Target sequence, a nitroreductase from Actinomycetota: MPLSGEYEPSKSKFFLRGEMIVVADQVELYEKSGGAEGAFTRGSPTVVMTSRGAKSGKLRKTPLARIEHDGEYAIVGTHRGATKNPDWCYNLLADPHVVLQDRATIRDMIAREVTGDEKALWWDRALQIIPSITEYKKKAGREIPVFVLTPEAPTAQ

Starting design, an 81-residue minibinder: NKEEEREEMIEELLEDLEEFIEEIKDLIFDAKFFFKKFLKNGDLEALRKAIEKVKQIIEYIPFFIKFFKRQLKKIINFKKN

Folding the sequences together gives this model.
């Protein structure tokens, strides 16, 4: 099911190249350029996930590190070590349909939370991109959720 | 009010400093991880990743100093309307 609805821009900020950047501005730059600009977070490629807010029903856009394997993507709920899961964790449990932009490619995806050995495998893949997630896990003091995004089958087969 | 607004500017700048420090800590951790991987098994790609993280640390510092000085001047020069 394609996502549709009103978009709610993020007011969060981060520091990049001597400027304080609003997350919504990074997303806009990434989307307009097909991933040519706004594409790096701490030396890693960026993807942009669009999901539905569980409470508001509005669309949210989240830049994430690109953790890809065989057409599937992982996102890890470390929330930079916060004691609560990021909002997108709750949103994905309420509505697993997302749109993912990986550079110029835009796909409808389905999110599923992974556990056990599959979670361990994806955690290891994430570690090879952003090792500091181990520090975030320690700081958070909670079980870190991991979701895997899988392409949704197109209707036009 | 004016004094309350100035205090908010100060608080925001301190939050920006904390965020910057956390980003530097993360980059240092990543650089060390990749460098250890290179030392363990000779993985040249890991060495390149470690160097890239160090380069980002070196590039960030002067840009943040410029930003911090600019914001500090705004706070020092804050006046009545």

The target site has a largely hydrophobic strand region around Phe15 and Met20, loops carrying Arg42 and Arg80, and a helical stretch from Leu127 to Tyr136. The binder meets it with two helices. All structures and outcomes here are computed, so each verdict on binding is a prediction from a modelled interface, not a measurement.

What happens when the starting design takes F29M, F34H, K53L and F64E together?

Prediction: The mutant comes out behind and cannot be placed reliably on the target. Originally, binder Phe29 and Phe34 rest on target Pro131, binder Lys53 hydrogen-bonds to the backbone of target Arg42, and binder Phe64 meets target Phe15. Removing aromatic packing from both helices may be the cost, but no substitution can be singled out.

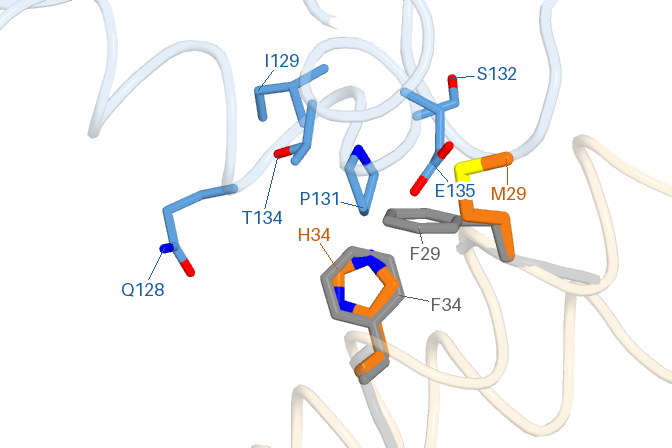
F29M and F34H near target Gln128, Pro131 and Glu135, with old side chains gray, new ones orange and target residues blue. Here and below, any dashes link polar atoms that lie close in one sampled model; the description keeps to bonds found in a majority of the models.

How do E19D, F29S, D30F and F34K fare on the first helix?

Prediction: They are predicted to impair binding, and no dependable bound structure emerges. Binder Phe29, Asp30 and Phe34 all originally touch target Pro131, while binder Glu19 pairs with target Arg80. Reshaping so much of the surface around the proline plausibly spoils the fit.

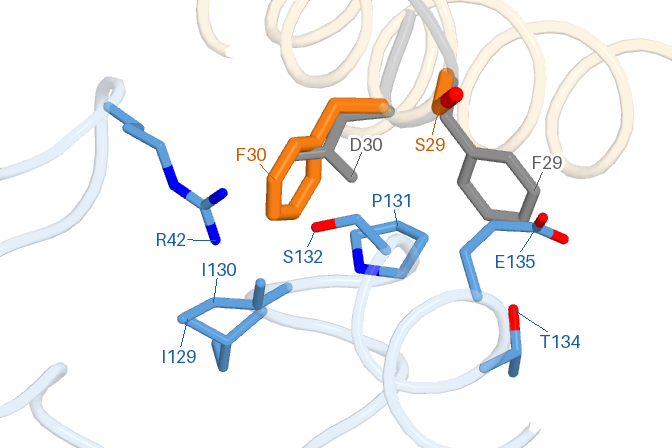
F29S and D30F, overlaid on the earlier pose, near target Pro131 and Ser132.

What does D30S do alone?

Prediction: The modelled interface is about as good as before, and the starting design stays. Binder Ser30 still touches target Pro131 but lacks the aspartate's hydrogen bonds to target Ser132. Other shifts may compensate, including a new hydrogen bond from binder Lys53 to the backbone of target Gly43.

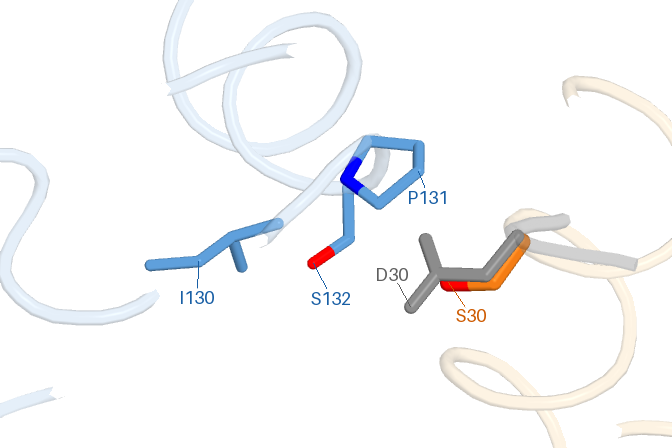
D30S beside target Ile130, Pro131 and Ser132.

And E19S on its own?

Prediction: Predicted binding is essentially unchanged, and the substitution is not kept. Binder Glu19 forms a salt bridge with target Arg80, whereas the short serine makes no lasting contact. That bridge appears to contribute little.

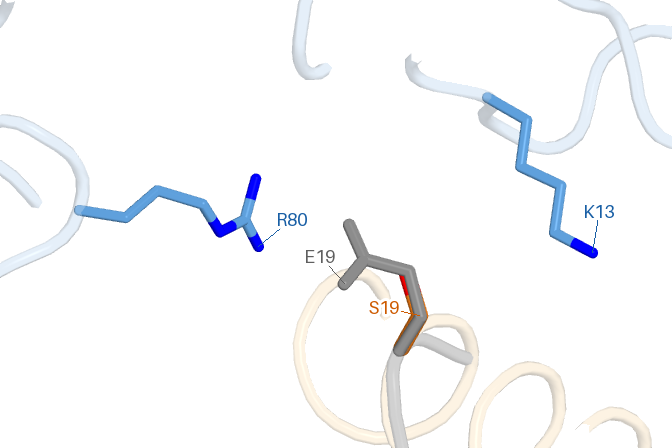
E19S with target Lys13 and Arg80.

What follows from F29W?

Prediction: Predicted binding is weaker, with no reliable bound pose. Binder Phe29 lies against target Pro131, Ser132 and Glu135, and the larger indole ring may be too bulky for this helical surface.

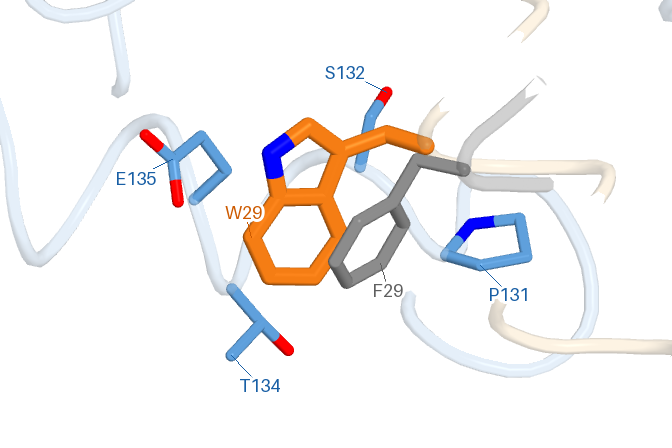
F29W near target Pro131, Ser132 and Glu135.

How does a mutant with E19Q, E22F and F63L compare?

Prediction: It comes out ahead and becomes the best design so far. Binder Glu22 only grazes the target, but Phe22 lies against target Arg80 and Tyr136, whose flat side-chain groups suit an aromatic partner. Binder Gln19 trades the salt bridge with target Arg80 for a hydrogen bond and touches target Met20. On the second helix, Leu63 keeps target Arg17 and exchanges Gly18 for Phe15. Binder Glu23 also gains contact with target Phe14 and Phe15. The credit belongs to the set, which is carried forward.

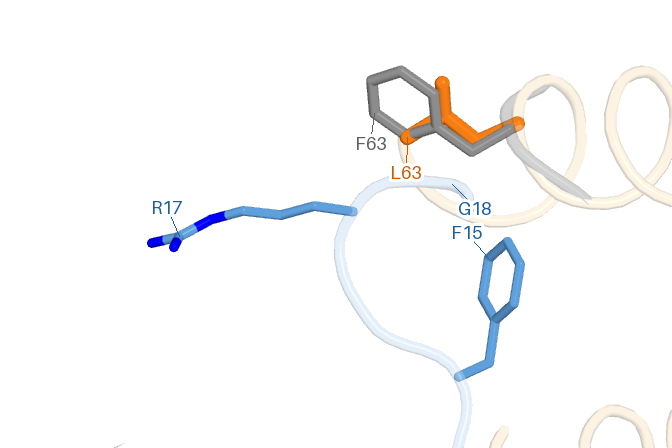
F63L beside target Phe15, Arg17 and Gly18.

With those in place, what is the effect of L27Y?

Prediction: The mutant comes out about level in the prediction and is not kept. Binder Leu27 has no steady partner on the target, while tyrosine reaches target Arg42. An added contact need not bring an advantage.

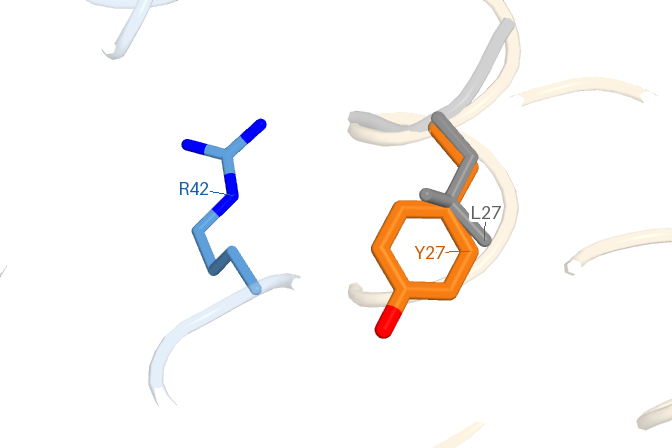
L27Y with target Arg42.

What about F67L on the second helix?

Prediction: The modelled interface deteriorates. Binder Phe67 spans target Phe15 and Met20, whereas leucine keeps Phe15 but touches target Glu19 in place of Met20. Binder Arg70 also loses its hydrogen bond to the backbone of target Gly18. Despite new packing by binder Tyr60 and Leu63, the phenyl ring seems to cover this hydrophobic patch better.

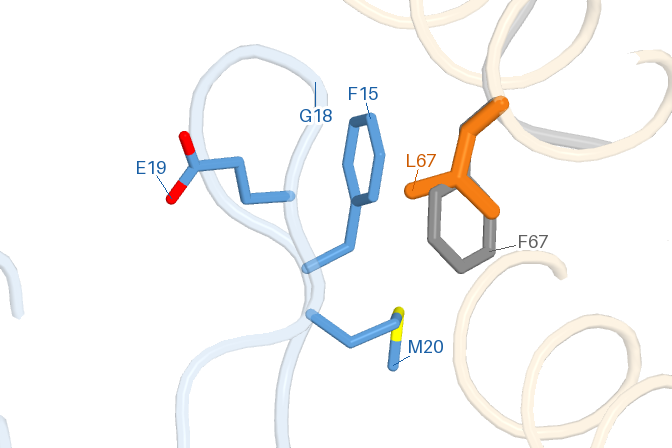
F67L near target Phe15, Glu19 and Met20.

Where do F22M, F29Y and F67Y leave the design?

Prediction: It falls behind in the prediction. Binder Met22 holds target Arg80 but loses Tyr136. Both new tyrosines keep the partners of the phenylalanines they replace, and binder Tyr29 adds target Thr134. Elsewhere, binder Gln19 loses its hydrogen bond to target Arg80, and binder Phe33 leaves target Leu127, so several causes are possible.

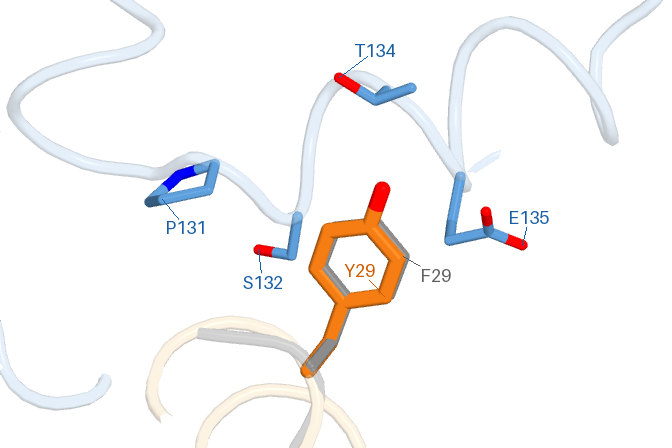
F29Y beside target Pro131, Ser132, Thr134 and Glu135.

What comes of combining E23R, D26E and F67H?

Prediction: Predicted binding is much weaker. Binder Glu23 lies against target Phe14 and Phe15 and hydrogen-bonds to the latter's backbone. Arginine gives this up and merely brushes target Arg80, a like charge. Binder Glu26 gains a salt bridge to that arginine, and binder His67 keeps target Phe15 and Met20, but salt bridges to target Lys13 and Glu19 disappear. The charge reversal is a plausible culprit, though it is not isolated.

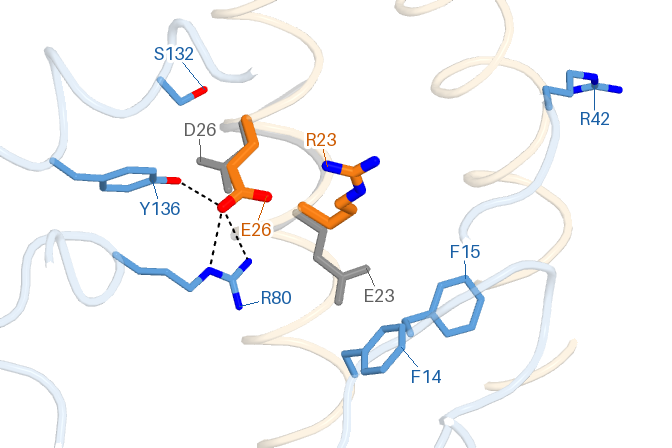
D26E and E23R among target Phe14, Phe15, Arg42, Arg80 and Tyr136.

What does F22M do by itself?

Prediction: It is predicted to impair binding. As in the earlier combination, binder Met22 touches target Arg80 but not Tyr136. With no other substitution involved, this suggests that a ring spanning both residues serves better than a flexible hydrophobic chain.

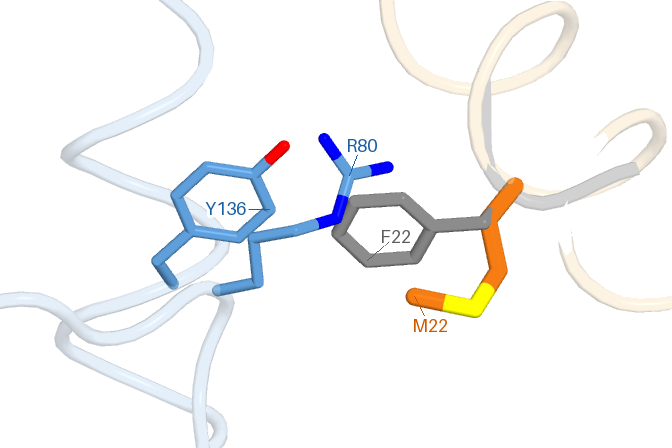
F22M with target Arg80 and Tyr136.

How does the second helix take R70F?

Prediction: This mutant comes out behind the best design so far. Binder Arg70 hydrogen-bonds to the backbone of target Gly18 and forms a salt bridge with target Glu19. Phenylalanine can do neither and finds no steady contact in exchange, which probably explains the loss.

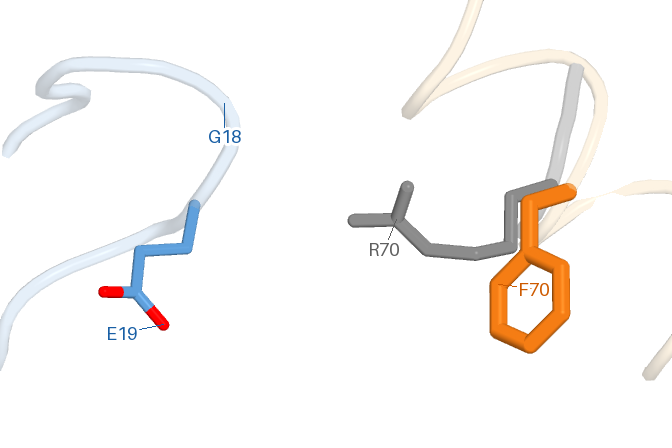
R70F with target Gly18 and Glu19.

What happens with F29S, F34K, E59I and L63K?

Prediction: The modelled interface deteriorates sharply, and the binder's placement becomes uncertain. Binder Glu59 has no steady contact to lose, but binder Phe29 and Phe34 cover target Pro131, and binder Leu63 meets target Phe15 and Arg17. Polar replacements probably sacrifice that packing, and lysine at 63 would put a positive charge near the arginine.

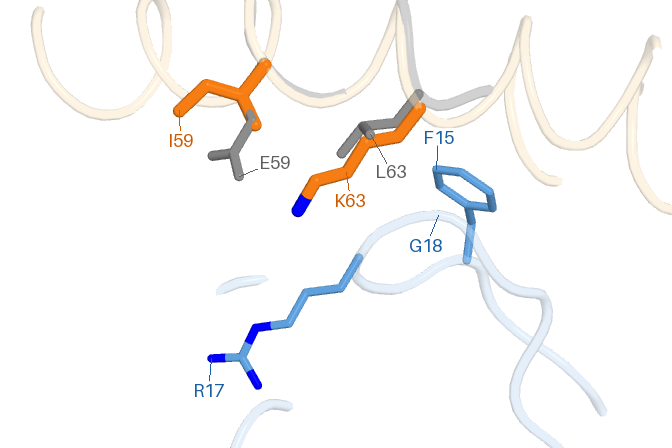
L63K and E59I, overlaid on the earlier pose, with target Phe15, Arg17 and Gly18.

How do L27Y, F29I, D30S and K53R fare together?

Prediction: Predicted binding is stronger, and all four pass into the best design so far. Binder Tyr27 reaches target Arg42, which binder Phe22 now touches too. Binder Arg53 rests on target Gly43 and hydrogen-bonds to its backbone, where lysine had come to make only glancing contact. Binder Ile29 keeps target Ser132 and Glu135 but leaves Pro131, which binder Ser30 still touches. L27Y and D30S were each neutral alone, so the gain may come from the other substitutions or from the combination.

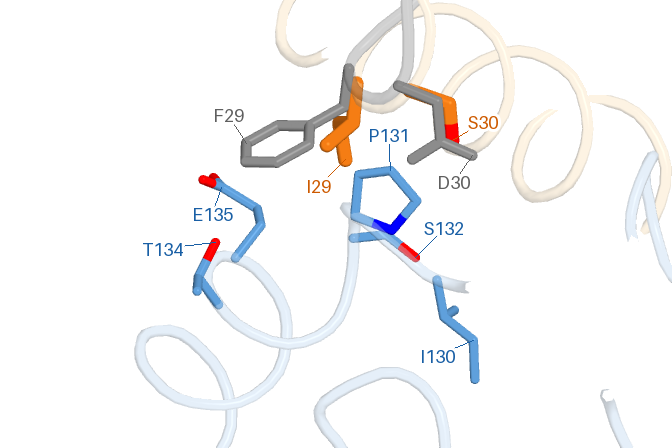
F29I and D30S beside target Pro131, Ser132 and Glu135.

From there, what do Q19Y, F22L and F67W do?

Prediction: The mutant comes out far behind. Binder Tyr19 loses glutamine's hydrogen bond to target Arg80 and only skims the strand region. Binder Leu22 scarcely reaches target Arg80 and Tyr136, and binder Glu23 loses its packing. Binder Trp67 adds target Gly18 and Glu19 to its partners, apparently too little to offset a loosened first helix.

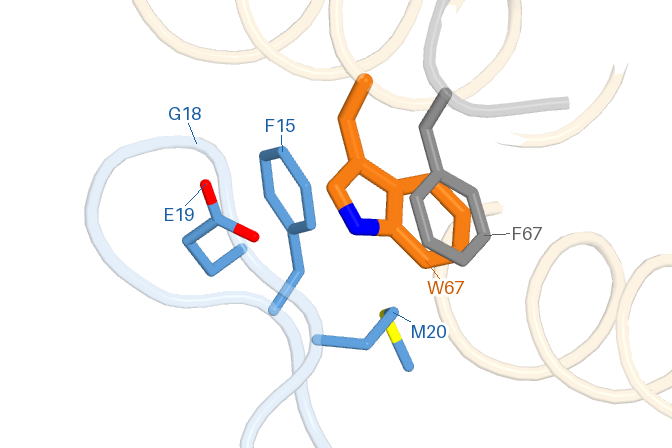
F67W near target Phe15, Gly18, Glu19 and Met20.

What is the effect of Q56I on the second helix?

Prediction: The modelled interface improves, and the substitution is kept. Neither glutamine nor isoleucine makes steady contact with the target, so direct contacts do not explain it. One turn away, binder Tyr60 now lies against target Phe15 and Leu16 and hydrogen-bonds to the backbone of target Arg17, while binder Gln19 leaves target Lys13 and Phe14. Isoleucine may help by positioning the tyrosine.

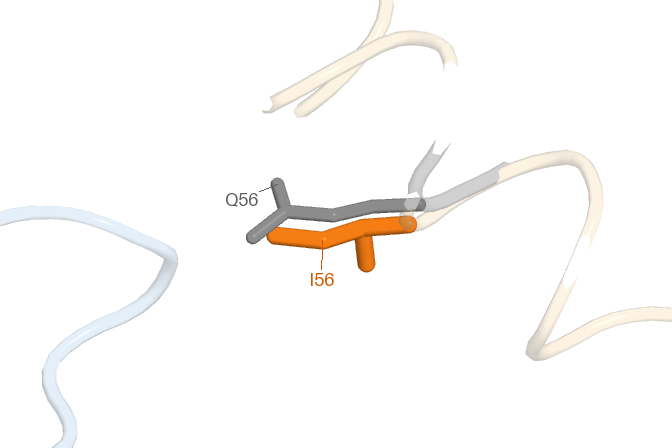
Q56I, with no target residue close enough to be drawn.

How does a mutant with F20E, F22I, Y60V and F67L compare?

Prediction: It is predicted to impair binding severely, and no trustworthy complex emerges. Before the change, binder Phe20, Tyr60 and Phe67 all touch target Phe15, while binder Phe22 meets target Arg42, Arg80 and Tyr136. Removing these rings and placing a charge by the hydrophobic patch probably undermines both regions.

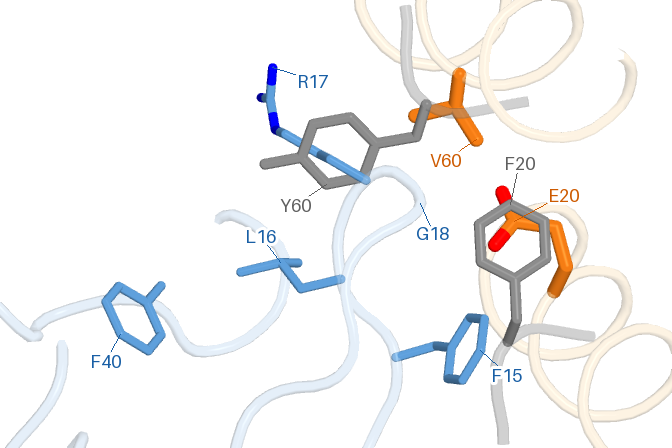
Y60V and F20E near target Phe15, Leu16, Arg17 and Phe40.

What results from D16N, F22Y, K37Y and L63V?

Prediction: Predicted binding is far weaker, and the bound arrangement is unresolved. In the best design so far, binder Asp16 pairs with target Lys13, binder Lys37 hydrogen-bonds to target Gln128, and binder Leu63 touches target Phe15, Arg17 and Gly18. The mutant alters all of these side chains and adds a hydroxyl to the ring at binder position 22, so the cause cannot be assigned.

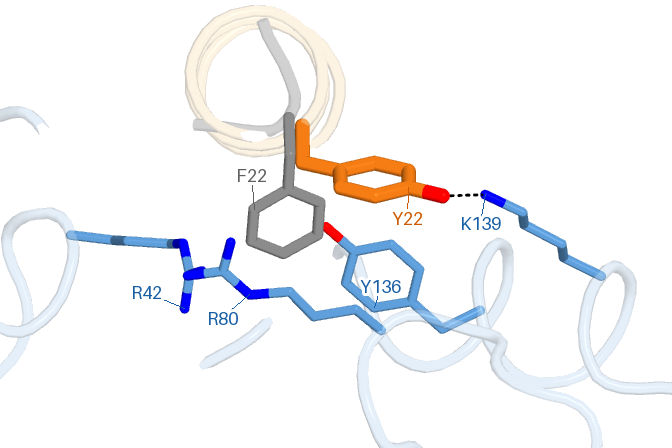
F22Y among target Arg42, Arg80, Tyr136 and Lys139.

The best design overall carries E19Q, E22F, L27Y, F29I, D30S, K53R, Q56I and F63L. It comes out far ahead of the start in the prediction, with a confidently modelled interface.

Final sequence: NKEEEREEMIEELLEDLEQFIFEIKDYIISAKFFFKKFLKNGDLEALRKAIERVKIIIEYIPLFIKFFKRQLKKIINFKKN

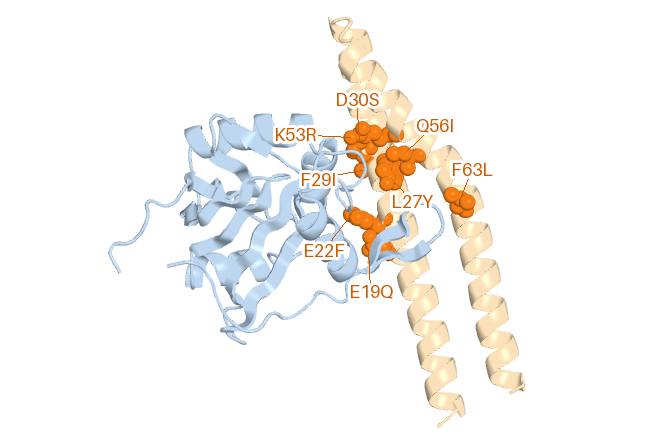
The final complex, with the target pale blue, the binder pale orange and side chains that differ from the start as orange spheres.

The predictions favor a binder that surrounds target Phe15 with hydrophobic side chains, here Phe20, Tyr60, Leu63, Phe64 and Phe67. At binder position 67, phenylalanine also reaches target Met20 and does better than leucine. Isoleucine at 56 helps, apparently indirectly. At binder position 22, they favor phenylalanine spanning target Arg80 and Tyr136.

Around this packing, the favored design keeps polar partners: binder Arg70 for target Glu19, binder Glu23 for the backbone of target Phe15, binder Arg53 for the backbone of target Gly43, and binder Glu12 and Asp16 for target Lys13. Of these, only Arg70 is tested alone. Against the target's helical stretch, it keeps binder Phe33 and Phe34 and accepts isoleucine at 29 and serine at 30.

The predictions disfavor tryptophan at binder position 29, methionine at 22, leucine at 67 and phenylalanine at 70. Less certainly, because the evidence comes from combined substitutions, they also argue against a positive charge at 23 and against charged side chains in place of the packing on target Phe15 or Pro131.